The target is a DUF1877 family protein from Hymenobacter.

Target sequence: MSITCSLQQIAWPAAEMYVRQPAMLVEVLRAEQEEFIKQWHPRFDSTSWYEAKKARSYDWVVLVKGMLSFSSIAHHLIVHGGQPVGGLEESWQLEGEAQVFHPDEVATLYRALASISLSQADEQFDGDALMVEMFQDFQRFLQEATEVNNALLLFVGP

Starting binder sequence: PLTPRERRALERAKEQARDRIDASDPDDDLDDYDPQIRLRREPDGDVLDMRLQRRRGGPRPIFIRVYFR

The predicted pose of the binder on its target:
């Protein structure tokens, strides 16, 4: 089963605002989704679209299973850590679950994964080049967020 | 009471839930979560949404969607 997640770098004050006022995040995410749909066509460069927002779209199951194999610290943090944004009503409106990670949590996540080599990833993903490339991109994304002391906004859809 | 179509959708949601739980918390099972369910109509068909909240606290809730006809 394949489930898409999105990760976005945001400043911690913005993350705190979403935790305090989840309806604002619902408005933002719905507006972004509508914008994406309006621009979509067969040759749309979704990579550039996500990059402009300091965001990524990943296979959630692949990421979680990789972290489970690589680092119990990383796995625990990404599955159980962070702060949820909103409750049942927001979850129904977003059609998914949102949470934010403090910059300190992001740095911890990066440090837990930074030493995982190409060969370790290759072994874990049975040589699947797309999964290995996705994980390496995730490592770079975390490194970038850590360097600028950003928070992360995680959204896991259906 | 659920129709037969809705009951089948619920069983599919439970199967997806077990897979999600196994990926996230291998020692948990479906009974460790409290389900919240809603049924919706969409232009493309009916939808069952299931949100799973872990009873012992902690993790992010799991959101599952099943489309059915």
């Amino acid at each position: 089963m394949s489930i898409t997640c999105s990760l976005q770098q945001i400043a911690w004050p913005a993350a705190e605002m979403y935790v305090r006022q989840p309806a604002m995040l619902v408005e933002v995410l719905r507006a972004e989704q509508e914008e994406f749909i309006k621009q979509w066509h067969p040759r749309f460069d979704s990579t550039s679209w996500y990059e402009a927002k300091k965001a990524r779209s990943y296979d959630w199951v692949v990421l979680v299973k990789g972290m489970l194999s690589f680092s119990s610290i990383a796995h625990h943090l990404i599955v159980h850590g962070g702060q949820p944004v909103g409750g049942l009503e927001e979850s129904w409106q977003l059609e998914g679950e949102a949470q934010v990670f403090h910059p300190d949590e992001v740095a911890t996540l990066y440090r837990a994964l930074a030493s995982i080599s190409l060969s370790q990833a290759d072994e874990q993903f049975d040589g699947d080049a797309l999964m290995v490339e996705m994980f390496q991109d995730f490592q770079r994304f975390l490194q970038e967020a850590t360097e600028v002391n950003n928070a992360l906004l995680l959204f896991v859809g259906p | 009471p659920l129709t037969p179509r809705e009951r089948r959708a619920l069983e599919r949601a439970k199967e997806q839930a077990r897979d999600r739980i196994d990926a996230s918390d291998p020692d948990d099972d479906l009974d460790d979560y409290d389900p919240q369910i809603r049924l919706r109509r969409e232009p493309d068909g009916d939808v069952l949404d299931m949100r799973l909240q872990r009873r012992r606290g902690g993790p992010r809730p799991i959101f599952i969607r099943v489309y059915f006809r």

All structures and binding effects described here are computed predictions, and none has been measured.

The first mutant is G58D, at a binder loop glycine that only grazes target His80. Predicted affinity rises. Asp58 lies against His80 and hydrogen-bonds to it, which probably anchors the loop as glycine could not. This mutant becomes the parent sequence, the design on which further changes are made and judged.

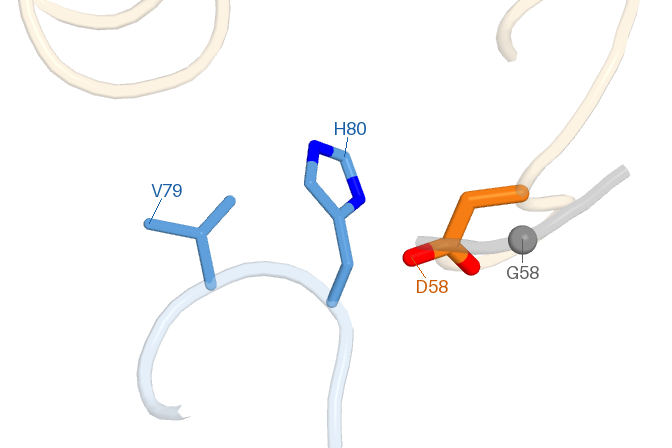
G58D beside target Val79 and His80, with the old side chain gray, the new one orange and target residues blue. Throughout, dashed lines are the polar contacts of just the one model drawn; a bond that most other predictions lack is treated as absent in the text.

S24V replaces a serine in the binder's helix that lightly touches target Val64, His75, Val79 and His80. The change is predicted to destabilize the complex greatly. No reliable binding pose emerges, and the serine's faint contacts do not explain why.

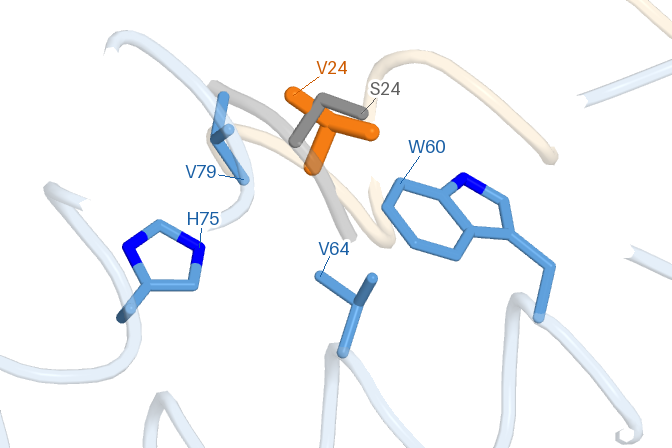
S24V near target Trp60, Val64, His75 and Val79.

R65H alters the binder's third strand, where Arg65 forms a salt bridge with target Glu95 and rests on Pro158. Predicted affinity falls steeply, and the binder cannot be placed with confidence. Histidine, shorter and mostly uncharged, presumably cannot maintain the bridge.

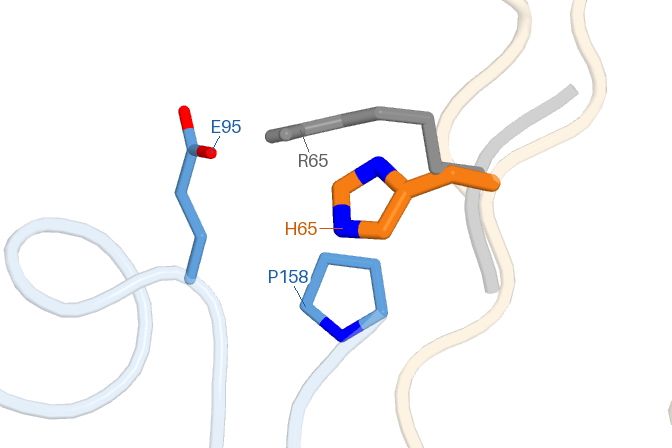
R65H with target Glu95 and Pro158.

F63Y adds a hydroxyl to a third-strand ring lying against target Ser91, Trp92, Glu95, Gly96 and Pro158. The modelled interaction gets much weaker. Tyr63 hydrogen-bonds to Ser91 but leaves Pro158, while binder Arg20 and Arg51 lose hydrogen bonds to the target backbone. In this parent sequence, accommodating the hydroxyl may disturb other contacts.

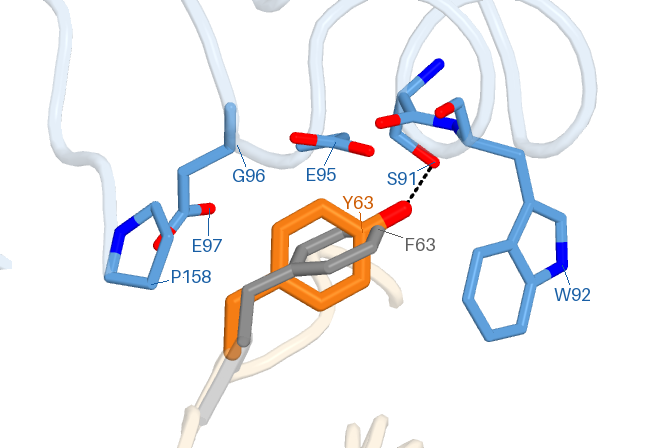
F63Y among target Ser91, Trp92, Glu95 and Pro158.

A23G removes a methyl group from the helix, where Ala23 touches target Val64 and Lys65 and its backbone hydrogen-bonds to His75. This is predicted to be severely damaging and leaves the pose uncertain. Glycine probably costs both packing and helix stability.

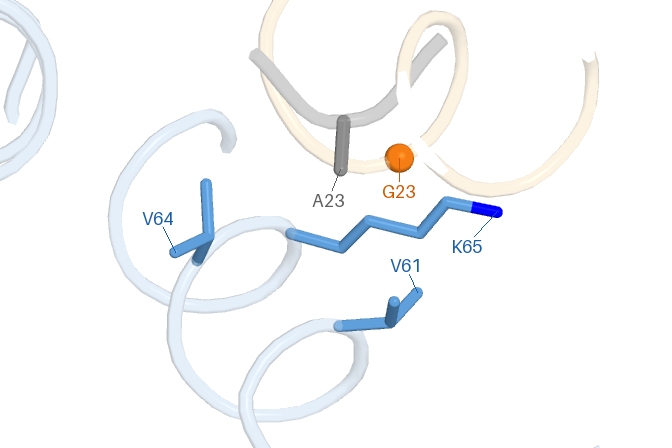
A23G, laid onto the parent sequence's pose, near target Val61, Val64 and Lys65.

A23W puts a large ring at that same position facing target Val64 and Lys65. Predicted affinity falls sharply, again without a dependable pose. Taken together, the two mutants suggest a snug site suited to a small, helix-favoring residue.

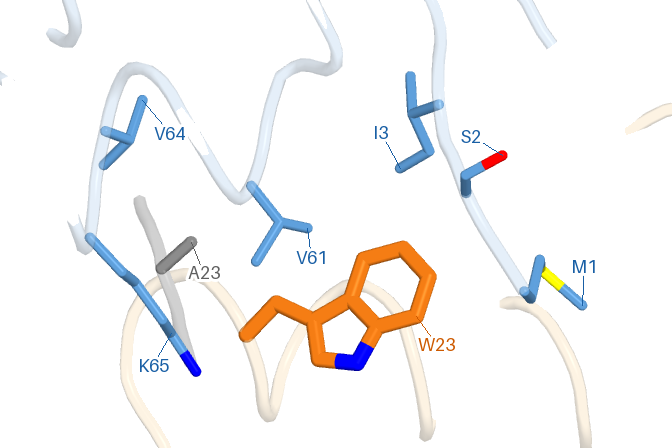
A23W with target Met1, Ile3, Val61, Val64 and Lys65.

F63W enlarges the binder ring that sits by target Trp92, Gly96 and Pro158. The modelled interaction gets weaker. Trp63 keeps the same partners, but contacts shift elsewhere, and binder Arg20 and Arg51 again lose their bonds to the target backbone. The extra bulk may nudge the binder out of position.

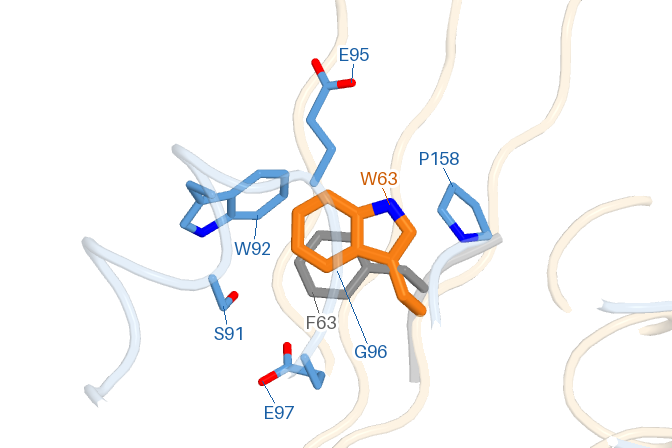
F63W among target Ser91, Trp92, Gly96 and Pro158.

P26A changes a proline in the loop after the binder's helix, which leans on target Leu68. It is predicted to destabilize the complex severely. No trustworthy pose remains, perhaps because the proline both stiffens the loop and supplies a nonpolar contact.

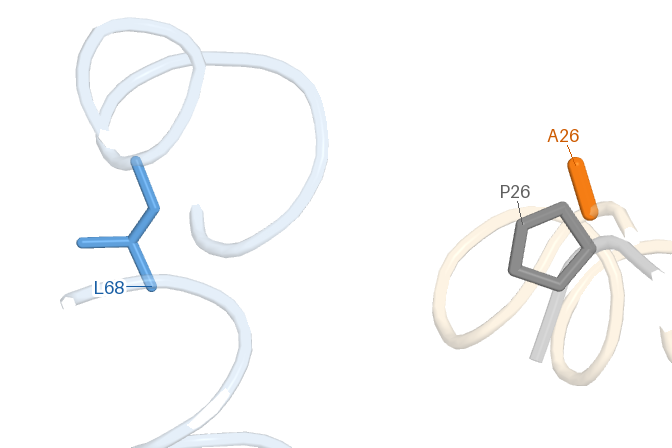
P26A next to target Leu68.

R20Y/R51I/Q53E spans the helix and second strand. Binder Arg20 touches target Ile3 and Trp60 and hydrogen-bonds to the Gly157 backbone. Binder Arg51 lies on target Leu88 and Trp92, bonding to Ser91 and the Leu88 backbone, and binder Gln53 also meets Leu88. Predicted affinity rises, and all three changes enter the parent sequence. Tyr20 retains the packing and hydrogen-bonds to target Glu97, Ile51 covers Leu88, Ser91 and Trp92, and Glu53 stays on Leu88. These largely hydrophobic patches may prefer tyrosine and isoleucine to arginine, although no single change can be credited.

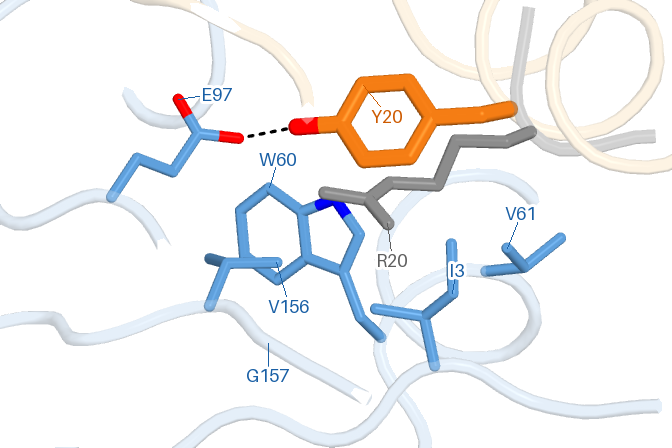
R20Y with target Ile3, Trp60, Glu97 and Gly157.

F63N puts a small amide in place of the ring that now contacts target Trp92, Glu95, Gly96 and Pro158. The change is predicted to be damaging. Asn63 hydrogen-bonds to the Gly96 backbone but reaches neither Trp92 nor Pro158, so the new bond apparently fails to repay the lost packing.

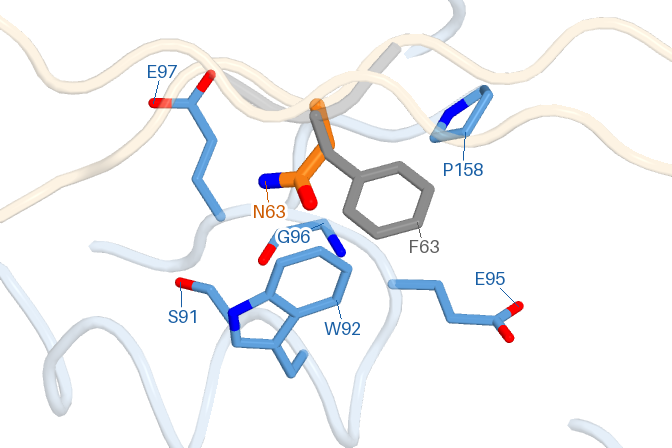
F63N among target Trp92, Glu95, Gly96 and Pro158.

P61K replaces a third-strand proline that only brushes target Ser91 and Glu97. It is predicted to stabilize the complex and is carried forward. Lys61 extends along target Leu88 and Ser91 and engages Glu97 through both a salt bridge and a backbone hydrogen bond. The likely gain comes from a complementary charge and a backbone NH, both of which proline lacks.

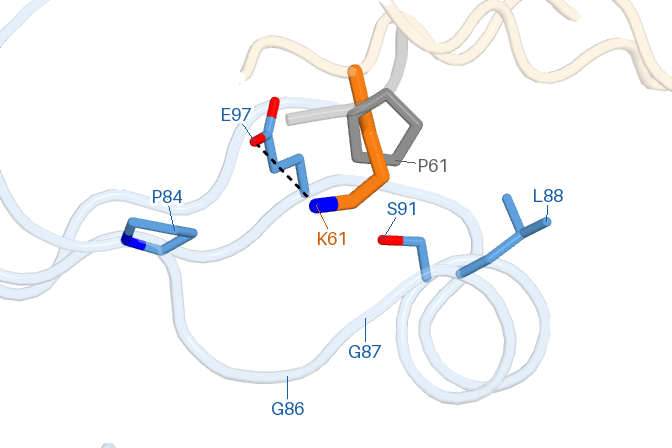
P61K near target Gly87, Leu88, Ser91 and Glu97.

Q16I/S24W/R65L makes three binder positions more hydrophobic. In the helix, Gln16 touches target Met1, while Ser24 meets target Val64 and bonds through its backbone to His75. Binder Arg65 still pairs with target Glu95. The modelled interaction gets far weaker. Ile16 shifts to target Ile3, Trp24 trades Val64 for target Val79, and Leu65 keeps only target Pro158. Losing the Arg65 salt bridge is a plausible cause, as with R65H, though binder Arg40 picks up Glu95 and the three effects cannot be separated.

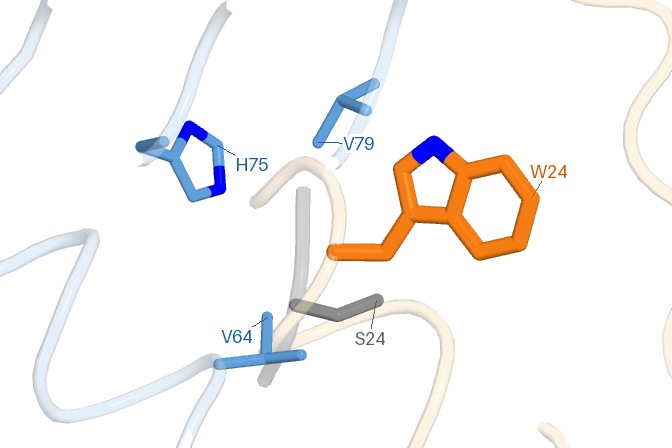
S24W beside target Val64, His75 and Val79.

S24V returns on the current parent sequence, where the serine contacts target Val64 and His75. This time the change is predicted to be advantageous, and it is kept. Val24 preserves the backbone bond to His75 and nestles against target Val61 and Val64, a sensible nonpolar match. Its earlier failure suggests that this fit depends on the intervening changes, possibly because binder Tyr20 now also reaches Val61.

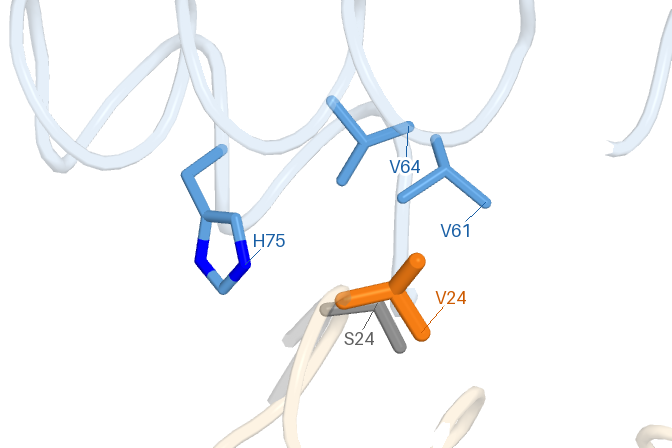
S24V with target Val61, Val64 and His75.

F63Y is also repeated, with the phenylalanine resting on target Trp92, Glu95, Gly96 and Pro158. It is predicted to be tolerated without gain, so Phe63 stays. Tyr63 now holds all those partners, including Pro158, which suggests that the hydroxyl's cost depends on the surrounding sequence.

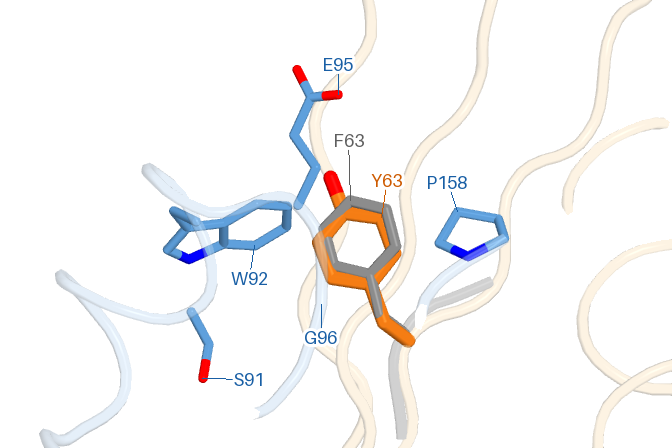
F63Y among target Trp92, Glu95, Gly96 and Pro158.

R38W/I51F/R60Y introduces three aromatics. On the binder's first strand, Arg38 forms a salt bridge with target Glu89 and touches Trp92. Binder Ile51 covers target Leu88, Ser91 and Trp92. From a binder loop, Arg60 hydrogen-bonds to target Gln99 and the backbone of Val79, His80 and Gly81. Predicted affinity falls a long way. Trp38 and Phe51 still meet Trp92, and Tyr60 rests on Val79 and His80, but the salt bridge and hydrogen bonds disappear. Ring packing seems a poor substitute for these polar links.

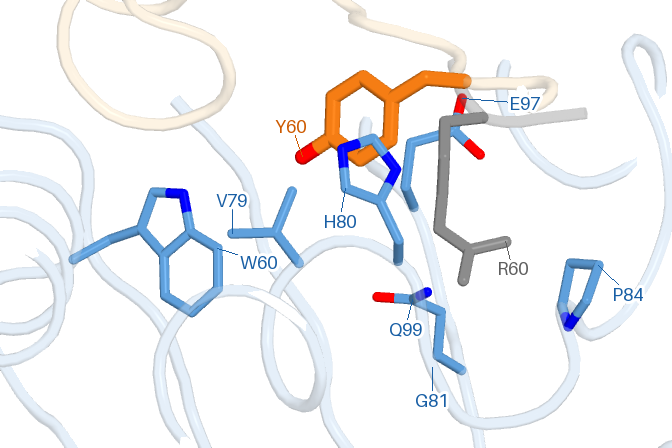
R60Y near target Val79, His80, Gly81 and Gln99.

P59N swaps a binder loop proline that sits against target Pro84. The modelled interaction is essentially unchanged, and the proline is retained. Asn59 only skims target Pro84 and Glu97, so the original contact probably contributes little.

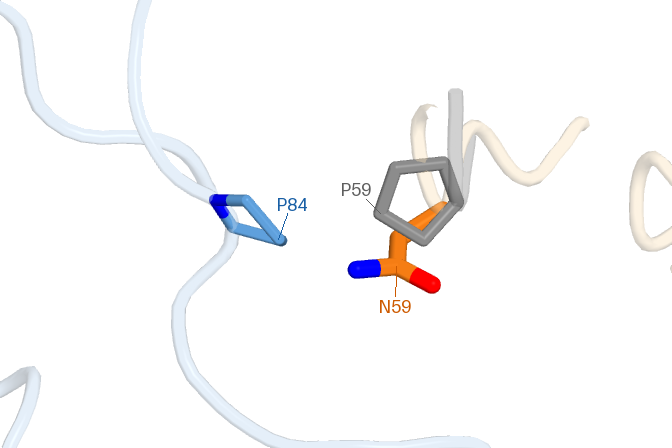
P59N next to target Pro84.

D19E lengthens an acidic residue in the binder's helix that scarcely reaches target Met1. Predicted affinity holds about steady, and the change is not kept. Glu19 makes equally marginal contact, as expected at the rim of an interface.

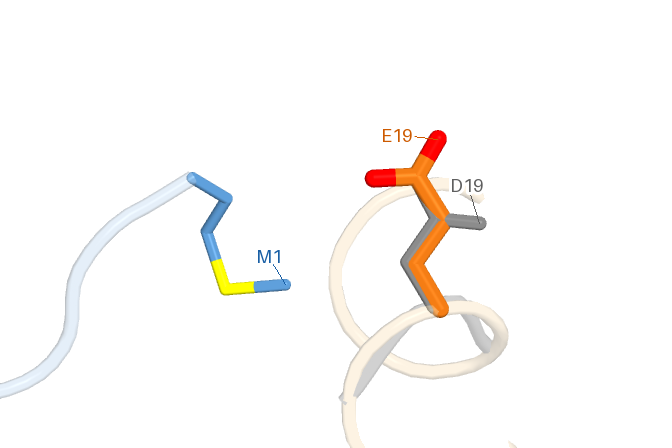
D19E next to target Met1.

Q36Y/D49W/M50Y places rings on the binder's first and second strands. Gln36 grazes target Leu88 and Trp92, Asp49 lies on Trp92 near the like-charged target Glu95, and Met50 hardly meets Trp92. The set is predicted to be very damaging. Trp49 contacts target Trp92, Glu95 and Pro158, but neither tyrosine finds a steady partner, and binder Ile51, Arg60 and Lys61 each lose some contact. Crowding may outweigh any relief of charge repulsion.

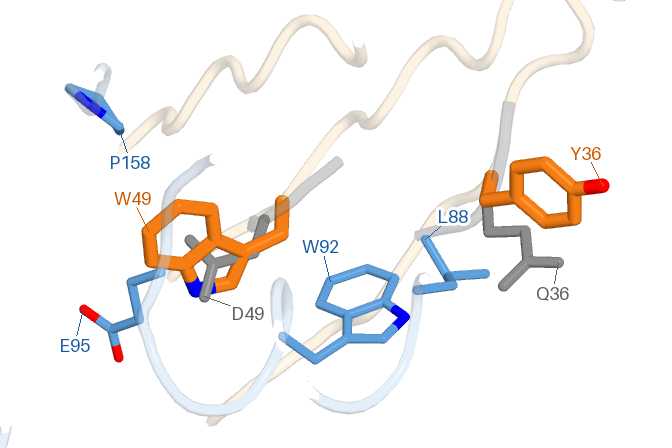
D49W and Q36Y with target Leu88, Trp92, Glu95 and Pro158.

The best design carries R20Y/S24V/R51I/Q53E/G58D/P61K, with a confidently modelled interface and a predicted interaction far stronger than at the start.

Final binder sequence: PLTPRERRALERAKEQARDYIDAVDPDDDLDDYDPQIRLRREPDGDVLDMILERRRGDPRKIFIRVYFR

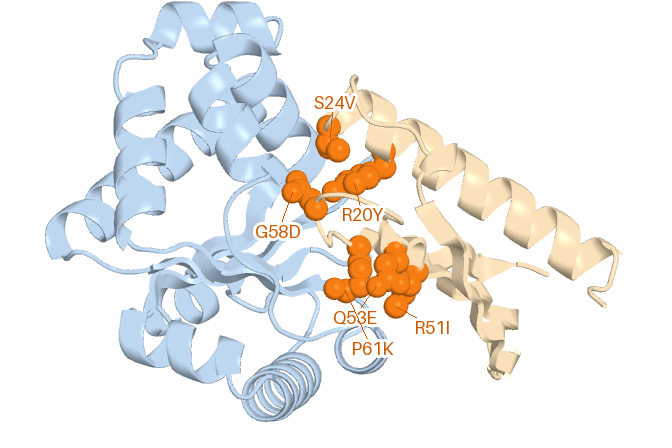
The whole final complex, with the target pale blue, the binder pale orange and side chains that differ from the start as orange spheres.

For this target, the predictions favor closely fitted nonpolar contacts flanked by specific polar ones. On the binder's helix, they favor Tyr20 against target Ile3 and Trp60, a small alanine at 23 and, once the other changes are present, Val24 against target Val61 and Val64. Binder Pro26 should stay beside target Leu68. On the strands, binder Ile51 and Phe63 cover the surface around target Trp92, although Ile51 and Tyr20 are supported only as a set with Glu53. The favored polar links join binder Asp58 to target His80, Arg60 to the target backbone from Val79 to Gly81, and the positive Arg38, Lys61 and Arg65 to target Glu89, Glu97 and Glu95, respectively. The predictions argue against replacing those arginines, resizing Ala23 or Phe63, or adding several bulky rings at once. Binder positions 19 and 59 appear more forgiving, and a rejected change can be worth retesting after its surroundings have changed.